# Reshaping a minibinder for a polyketide cyclase family protein

The target is a gammaproteobacterial protein of the polyketide cyclase / dehydrase and lipid transport family.

Target sequence: MPSIEHDMLFPAAPEEVFALLRRVDEFPRYADAVESVTALDEVTYRWKVKTNGMSFSWDVAIVEEEAPTKLSWASRSGIPNTGRYRLFAVPGGTRVRLVIEYHLPSKLLDKTVGRVAKPIISHISGQAFERVRRALIQDKQKQEQTTCA

Starting minibinder: QSFPEKVNEAFASLSEEELEQLERELRDDPDYFARRFGSAQAVRVLYNLVSSILEDKRRGNHGPPDPERLRLLRSIKLIILGQIAGFGVFLLN

Structure prediction before any mutation:
Amino acid sequence: MPSIEHDMLFPAAPEEVFALLRRVDEFPRYADAVESVTALDEVTYRWKVKTNGMSFSWDVAIVEEEAPTKLSWASRSGIPNTGRYRLFAVPGGTRVRLVIEYHLPSKLLDKTVGRVAKPIISHISGQAFERVRRALIQDKQKQEQTTCA
Amino acid sequence: QSFPEKVNEAFASLSEEELEQLERELRDDPDYFARRFGSAQAVRVLYNLVSSILEDKRRGNHGPPDPERLRLLRSIKLIILGQIAGFGVFLLN
Repeated sequence: MPSIEHDMLFPAAPEEVFALLRRVDEFPRYADAVESVTALDEVTYRWKVKTNGMSFSWDVAIVEEEAPTKLSWASRSGIPNTGRYRLFAVPGGTRVRLVIEYHLPSKLLDKTVGRVAKPIISHISGQAFERVRRALIQDKQKQEQTTCA
Repeated sequence: QSFPEKVNEAFASLSEEELEQLERELRDDPDYFARRFGSAQAVRVLYNLVSSILEDKRRGNHGPPDPERLRLLRSIKLIILGQIAGFGVFLLN
């Protein structure tokens, strides 16, 4: 079963990092292709993505939530996938580990898209991790500066 | 090598018979694939891509992908890999 693993240090307390990861409806702010992320209920979110004039939608649910250390999801529609965050307090911040598992719906797609998928998903998710890390740093800097505005 | 080039090469490495089978899978059970990809439009993207590569293979055409195929290949990133990169990673994009 294919899996992708990321590990990154965030310069913030586990509670701050967890809260940022939990704000799923803010994702369009970080990704131009994501049109919306809409809560369907307390744990289920509908993702809408627009590319090349086409729209795509799928549902994802949070299936494990233990603040500030554990956050997990599973797809409810679209390509079957699950993801698990684990957060660890370390000197200077939080170590965040992300494991993604998925299954493609055809052996021939697995042989084609699947053959290139792991390094590409790893690249996309690593870039996304870095963007959120920068946003966290910028948000903290803004909060300190806005006390003077 | 860019992502569209890698995906194009991966599909082109399939035999003519394998491409024909994939084309049939997408044609014959479109509702199954539409549920797995999140829309009927996604199935059409994959079908058109596979058909395009199959036609080139039948004609012996080994040139670079044309602009229409490149658009289909770029769409694969969001349609398939974006879903897998998923909830946790799209939070992070």

Every structure and binding outcome here is computed rather than measured.

## 1. Ala10Met/Arg36Glu/Ile79Pro/Leu91Met

The binder's Ala10 touches the target's Thr112, Arg36 hydrogen-bonds backbone to backbone with target Ile79, and the binder's own Ile79 meets target Phe56. Leu91 has no steady partner.

Under these mutations, the predicted interface becomes stronger, making this the incumbent. Met10 adds the target's Arg115, Pro79 adds Thr51, and Met91 reaches Val24 and Trp47, while Glu36 keeps the backbone bond. Broader packing probably helps.

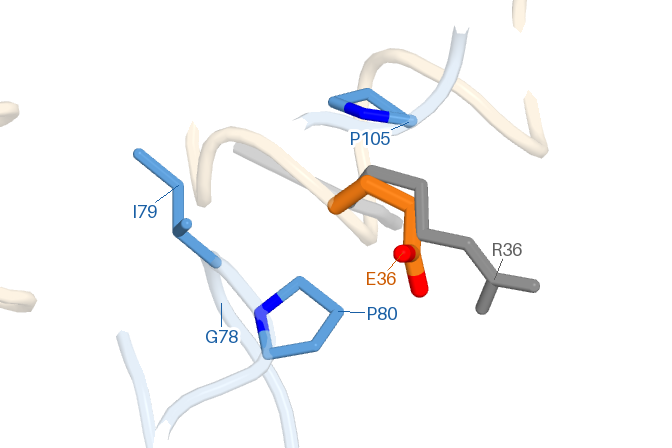
Arg36Glu beside target Gly78, Ile79, Pro80 and Pro105, with the old side chain gray, the new one orange and the target blue. Only one of the repeated predictions is pictured each time, with dashes for its possible hydrogen bonds; some don't hold up in repeat predictions, and the text doesn't count them.

## 2. Phe3His/Phe87Pro/Gly88Glu

Phe3, in the first helix, rests on the target's Val116 and Ile120. In the last helix, Phe87 meets target Val24, Val60 and Trp73, while Gly88 lacks steady contacts.

If this goes ahead, the incumbent is predicted to be by far the better binder. No reliable arrangement emerges, so contacts cannot explain the loss.

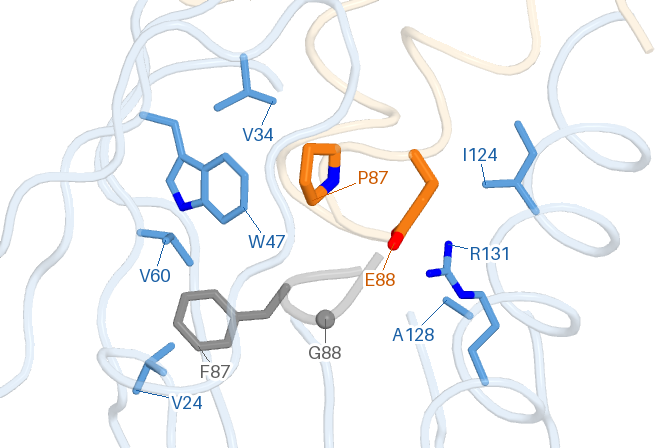
Phe87Pro/Gly88Glu overlaid on the earlier pose, near target Val24, Trp47 and Val60.

## 3. Gln83Lys/Phe87Val

Gln83, in helix 5, lies against target Trp58 and hydrogen-bonds to the target's Ile79 backbone. Phe87 is in its hydrophobic patch.

Think of this pair as a predicted downgrade. Lys83 loses the bond, Val87 retains only target Trp73, and the binder shifts. Lysine may fit poorly where a neutral amide served.

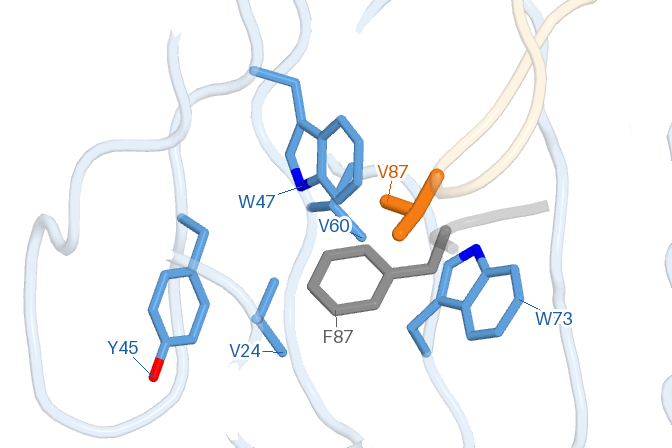
Phe87Val with target Val24, Trp47, Val60 and Trp73.

## 4. Ile76Leu/Ala85Phe/Phe90Ser

Ile76 contacts the target's Met54 and Phe56, Ala85 its Ile124 and Ser125, and Phe90 grazes its Tyr30 and Ala31.

Once these are introduced, modelled binding weakens. Phe85 gains partners, including target Leu98 and Ile100, but Leu76 loses target Phe56. Extra contacts apparently do not guarantee a better fit.

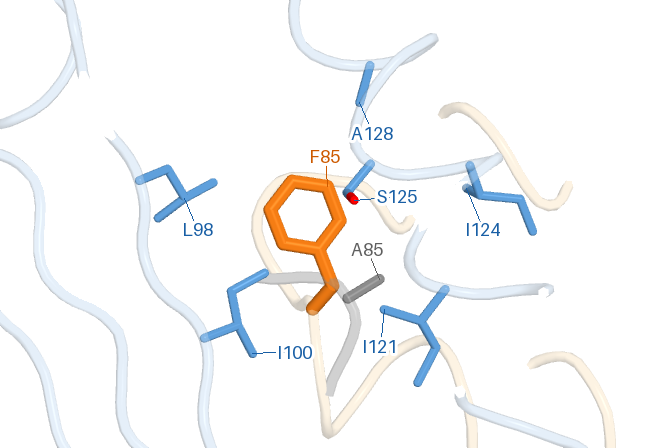
Ala85Phe among target Leu98, Ile100, Ser125 and Ala128.

## 5. Phe3His/Phe87Pro

Both phenylalanines sit on hydrophobic target surfaces, around Ile120 and Trp73 respectively.

Under this pair, the computed interface becomes far weaker. Pro87 keeps target Val60 and Trp73, but His3 loses target Val116, as do the binder's Lys6 and Val7. Polar histidine may loosen the first helix.

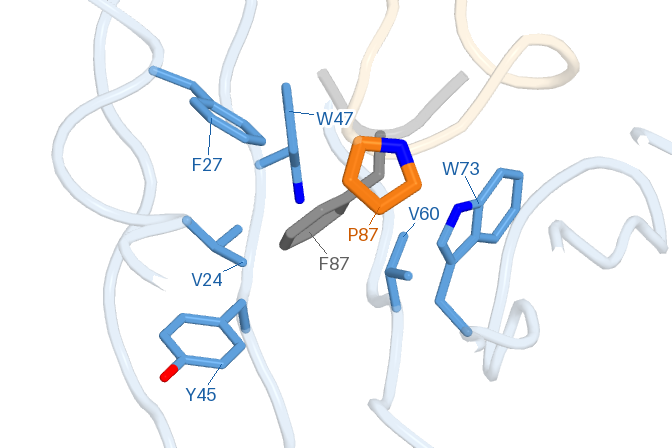
Phe87Pro beside target Val24, Val60 and Trp73.

## 6. Phe3His/Arg74Trp/Phe87Pro

The same two mutations return with a change at Arg74, a helix 5 residue without steady contacts.

If all three go ahead, the incumbent remains far ahead in predicted binding. Trp74 finds no partner and His3 again lacks target Val116, suggesting the same problem.

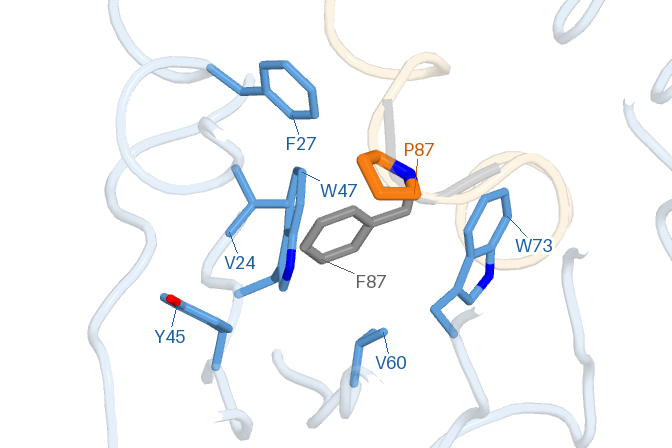
Phe87Pro near target Phe27, Val60 and Trp73.

## 7. Phe37Tyr/Gln41Tyr/Ala42Met/Gln83Leu

Phe37 touches the target's Ile79, Pro105 and Leu109, and Ala42 its Phe56. Gln41 hydrogen-bonds to the target backbone at Gly53 and Ser55, and Gln83 at Ile79.

Think of this set as a large predicted downgrade. The binder moves, and Tyr41 and Met42 lose contact. Replacing both glutamines removes hydrogen bonds that probably help position it.

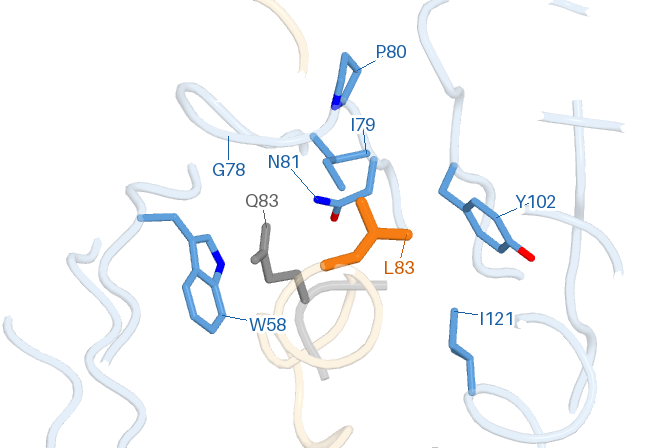
Gln83Leu with target Trp58, Ile79 and Tyr102.

## 8. Tyr32Ile/Glu36Gln/Ala42Lys/Gly86Ala

Tyr32 hydrogen-bonds to the target's Pro105 backbone, and Glu36 to its Ile79 backbone. Ala42 meets target Phe56, and Gly86 brushes target Trp73.

Once these are introduced, the design is expected to bind more weakly. Ala86 reaches target Trp47, but the pose changes, both bonds disappear and Lys42 makes no contact. Position 42 may have little room.

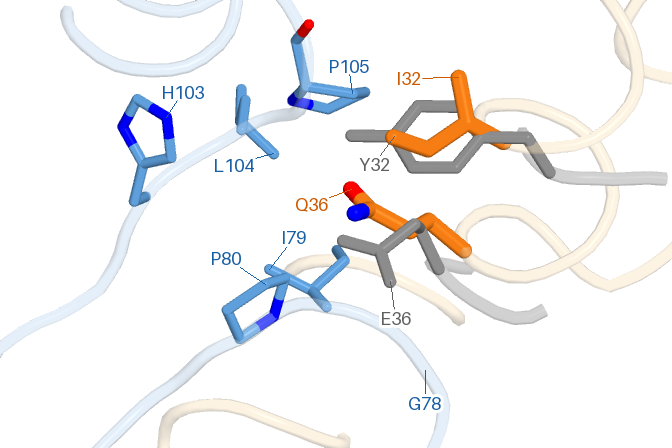
Tyr32Ile/Glu36Gln along target Gly78, Ile79, Pro80 and Pro105.

## 9. Leu22Phe/Ile76Leu

Leu22, in helix 2, leans on the target's Leu108 and Leu109, and Ile76 on its Met54 and Phe56.

Under this pair, the predicted interface becomes much weaker. Phe22 keeps both partners, while Leu76 loses both. As in mutant 4, leucine seems a poor substitute for isoleucine's shape, though neither mutant isolates it.

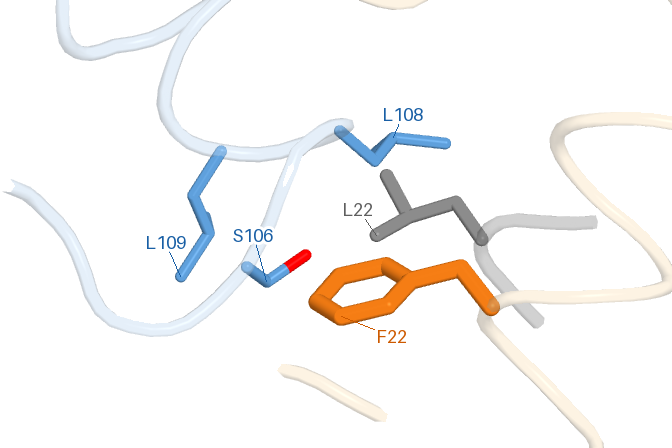
Leu22Phe beside target Ser106, Leu108 and Leu109.

## 10. Lys77Phe/Phe87Pro/Phe90Leu

Lys77 lies against the target's Ile120, Phe87 against its Val24, Val60 and Trp73, and Phe90 only skims its Tyr30 and Ala31.

If this goes ahead, the incumbent is outperformed in predicted binding, and all three mutations carry forward. Phe77 meets the target's Val113, Pro87 its Trp73 and Tyr85, and Leu90 its Val49 and Trp58. Nonpolar packing plausibly helps. Pro87 is tolerated here, casting suspicion on Phe3His in the earlier losses.

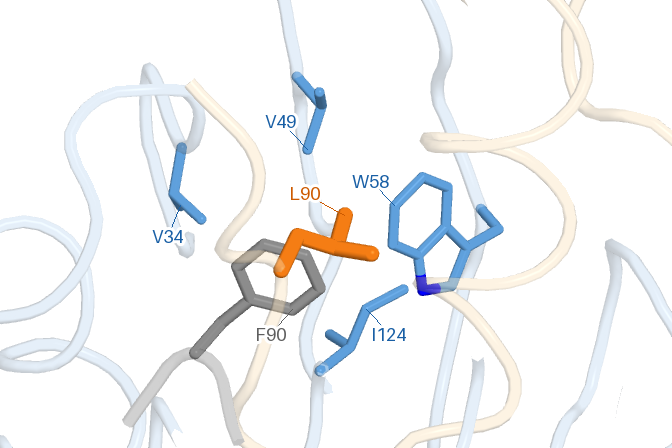
Phe90Leu near target Val49 and Trp58, with the old binder overlaid on the new pose.

## 11. Lys6Ala/Leu46Met/Arg74Lys/Ala85Val

Lys6 and Leu46 lightly touch target Val116 and Leu109, respectively, and Arg74 has no steady partner. Ala85 sits against target Ile124 and Ser125.

Think of this as a downgrade to modelled binding. Val85 trades target Ile124 for Ile121, and the binder's Leu81 loses target Ala117. Added bulk at 85 may displace the helix.

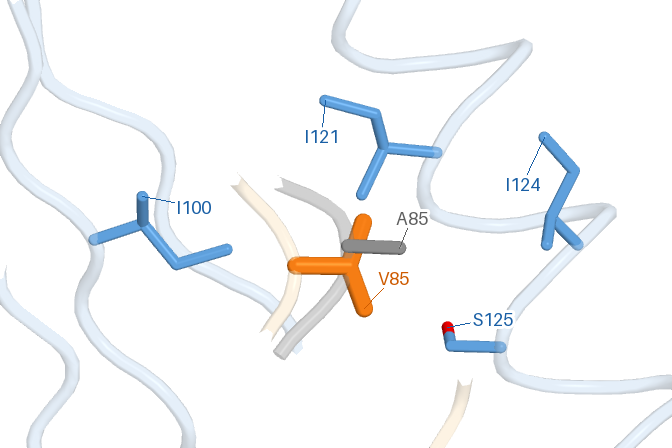
Ala85Val among target Ile121, Ile124 and Ser125.

## 12. Arg35Asn/Leu90His

Arg35 hydrogen-bonds to the target backbone at Arg76 and Gly78. Leu90 contacts target Val49 and Trp58.

Once these are introduced, predicted binding is about unchanged, and the incumbent stays. Asn35 keeps only the bond to target Gly78, and His90 merely grazes target Trp47 and Ala128. The contacts do not explain why this costs so little.

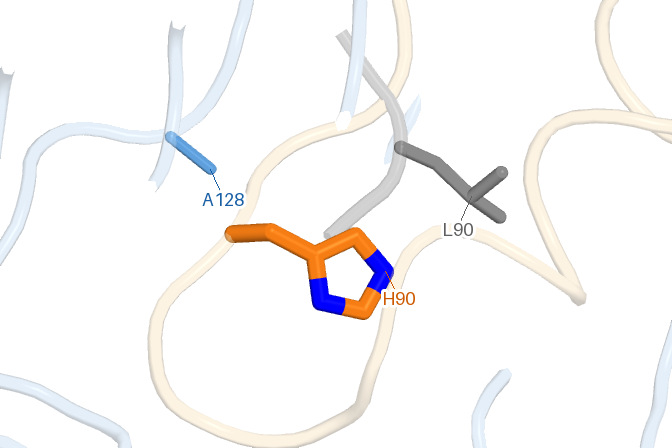
Leu90His near target Ala128, with the old binder overlaid on the new pose.

## 13. Val7Trp/Phe11Glu/Ala42Gln

Val7 brushes the target's Val113 and Val116, Phe11 covers its Leu109, Thr112 and Val113, and Ala42 meets its Phe56.

Under these mutations, the computed interface becomes far weaker, with no dependable pose. Putting glutamate against a largely nonpolar surface is one plausible cause.

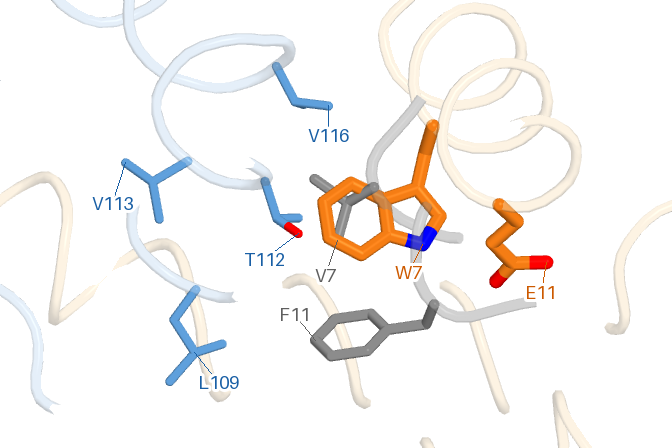
Val7Trp/Phe11Glu with target Leu109, Thr112, Val113 and Val116.

## 14. Gly88Leu/Val89Phe/Asn93Ala

Gly88 skims the target's Phe27 and Trp47, Val89 touches its Phe27 and Ala128, and the terminal Asn93 lacks steady contacts.

If this goes ahead, the incumbent is roughly matched in predicted binding and stays. Leu88 reaches target Trp73, Tyr85, Leu98 and Ser125, while Phe89 moves to target Trp47 and Ile124. There seems to be room for larger residues, without a net gain here.

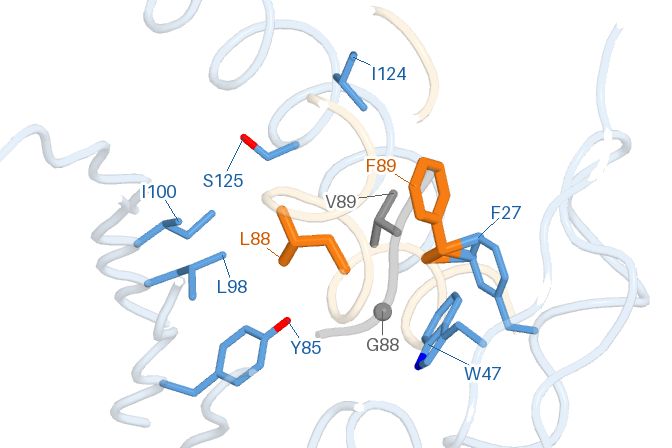
Gly88Leu/Val89Phe among target Trp47, Tyr85, Leu98 and Ile124.

## 15. Leu14Asn/Leu78Ala/Leu90Arg

Leu14 meets the target's Lys111 and Thr112, Leu78 grazes its Ile120 and Ile124, and Leu90 contacts its Val49 and Trp58.

Think of this trio as a large predicted downgrade. Arg90 finds no partner, and the binder shifts, rearranging the first helix's contacts. Arginine's charge may be harder to accommodate than histidine was.

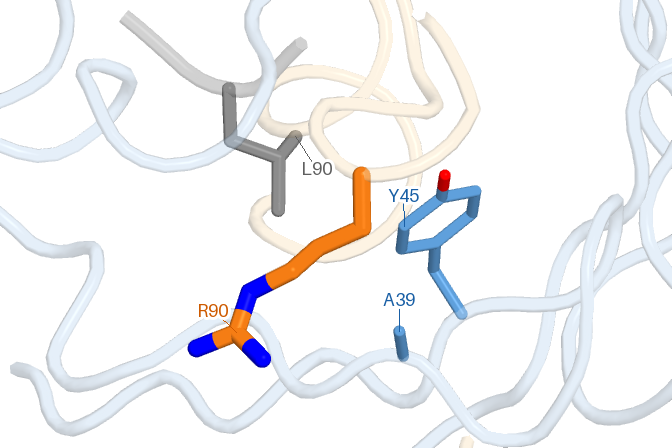
Leu90Arg near target Ala39 and Tyr45, with the old binder overlaid on the new pose.

## 16. Arg74Trp/Gly88Trp

Arg74 has no steady partner, and Gly88 only skims target Phe27 and Trp47.

Once both tryptophans are introduced, the design becomes a tighter predicted binder and the incumbent. Trp74 rests on the target's Ile120, and Trp88 reaches its Leu20, Phe27 and Val132. The rings probably fill unused hydrophobic space, though their contributions cannot be separated.

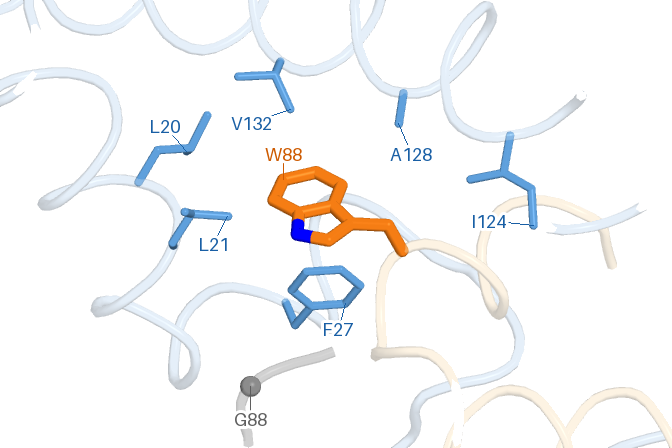
Gly88Trp among target Leu20, Phe27 and Val132, with the old binder overlaid on the new pose.

## 17. Phe33Tyr/Arg35Asn/Ser75Tyr/Gln83Tyr

Phe33 covers the target's Pro105, Ser106 and Leu109, Arg35 brushes its Gly78, and Ser75 hydrogen-bonds to its Thr51. Gln83 holds the target's Ile79 backbone.

Under these mutations, the predicted interface becomes weaker. Tyr33 bonds to target Ser106, and Tyr83 to the target backbone at Asp59 and Ser77. These apparently fail to offset the lost bonds to target Thr51 and Ile79 and reduced packing on target Pro105.

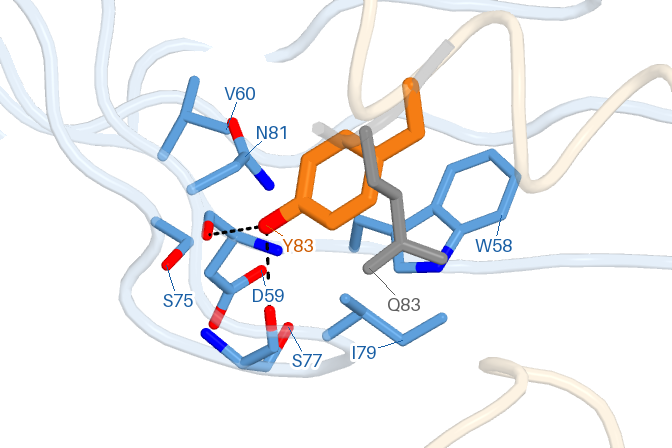
Gln83Tyr with target Trp58, Asp59, Ser77 and Ile79.

## The resulting design

Mutant 16 is the overall best, carrying the mutations of mutants 1, 10 and 16. It is predicted to bind far better than the start, with a confidently modelled interface.

Final sequence: QSFPEKVNEMFASLSEEELEQLERELRDDPDYFAREFGSAQAVRVLYNLVSSILEDKRRGNHGPPDPERLRLLWSIFLPILGQIAGPWVLMLN

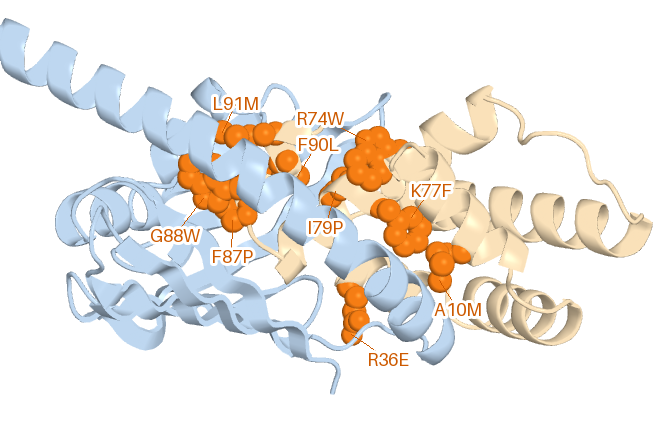
The final complex, with the target pale blue, the binder pale orange and the changed side chains as orange spheres.

## What this target wants

The predictions favor nonpolar packing from the binder's last two helices: Trp74, Phe77, Pro79, Leu90 and Met91, with Trp88 against target Leu20, Phe27 and Val132. At the other end, they favor hydrophobic Phe3, Met10 and Phe11 along the target's Leu109 to His123 stretch.

Polar contacts appear to position this packing. Gln83 and the backbone of residue 36 both bond to target Ile79, and every mutant replacing Gln83 fares worse.

The predictions also favor keeping Ile76 and small alanines at 42 and 85. They discourage histidine at 3 and charges at 11, 88 and 90. Since the mutations came in groups, each preference remains an inference.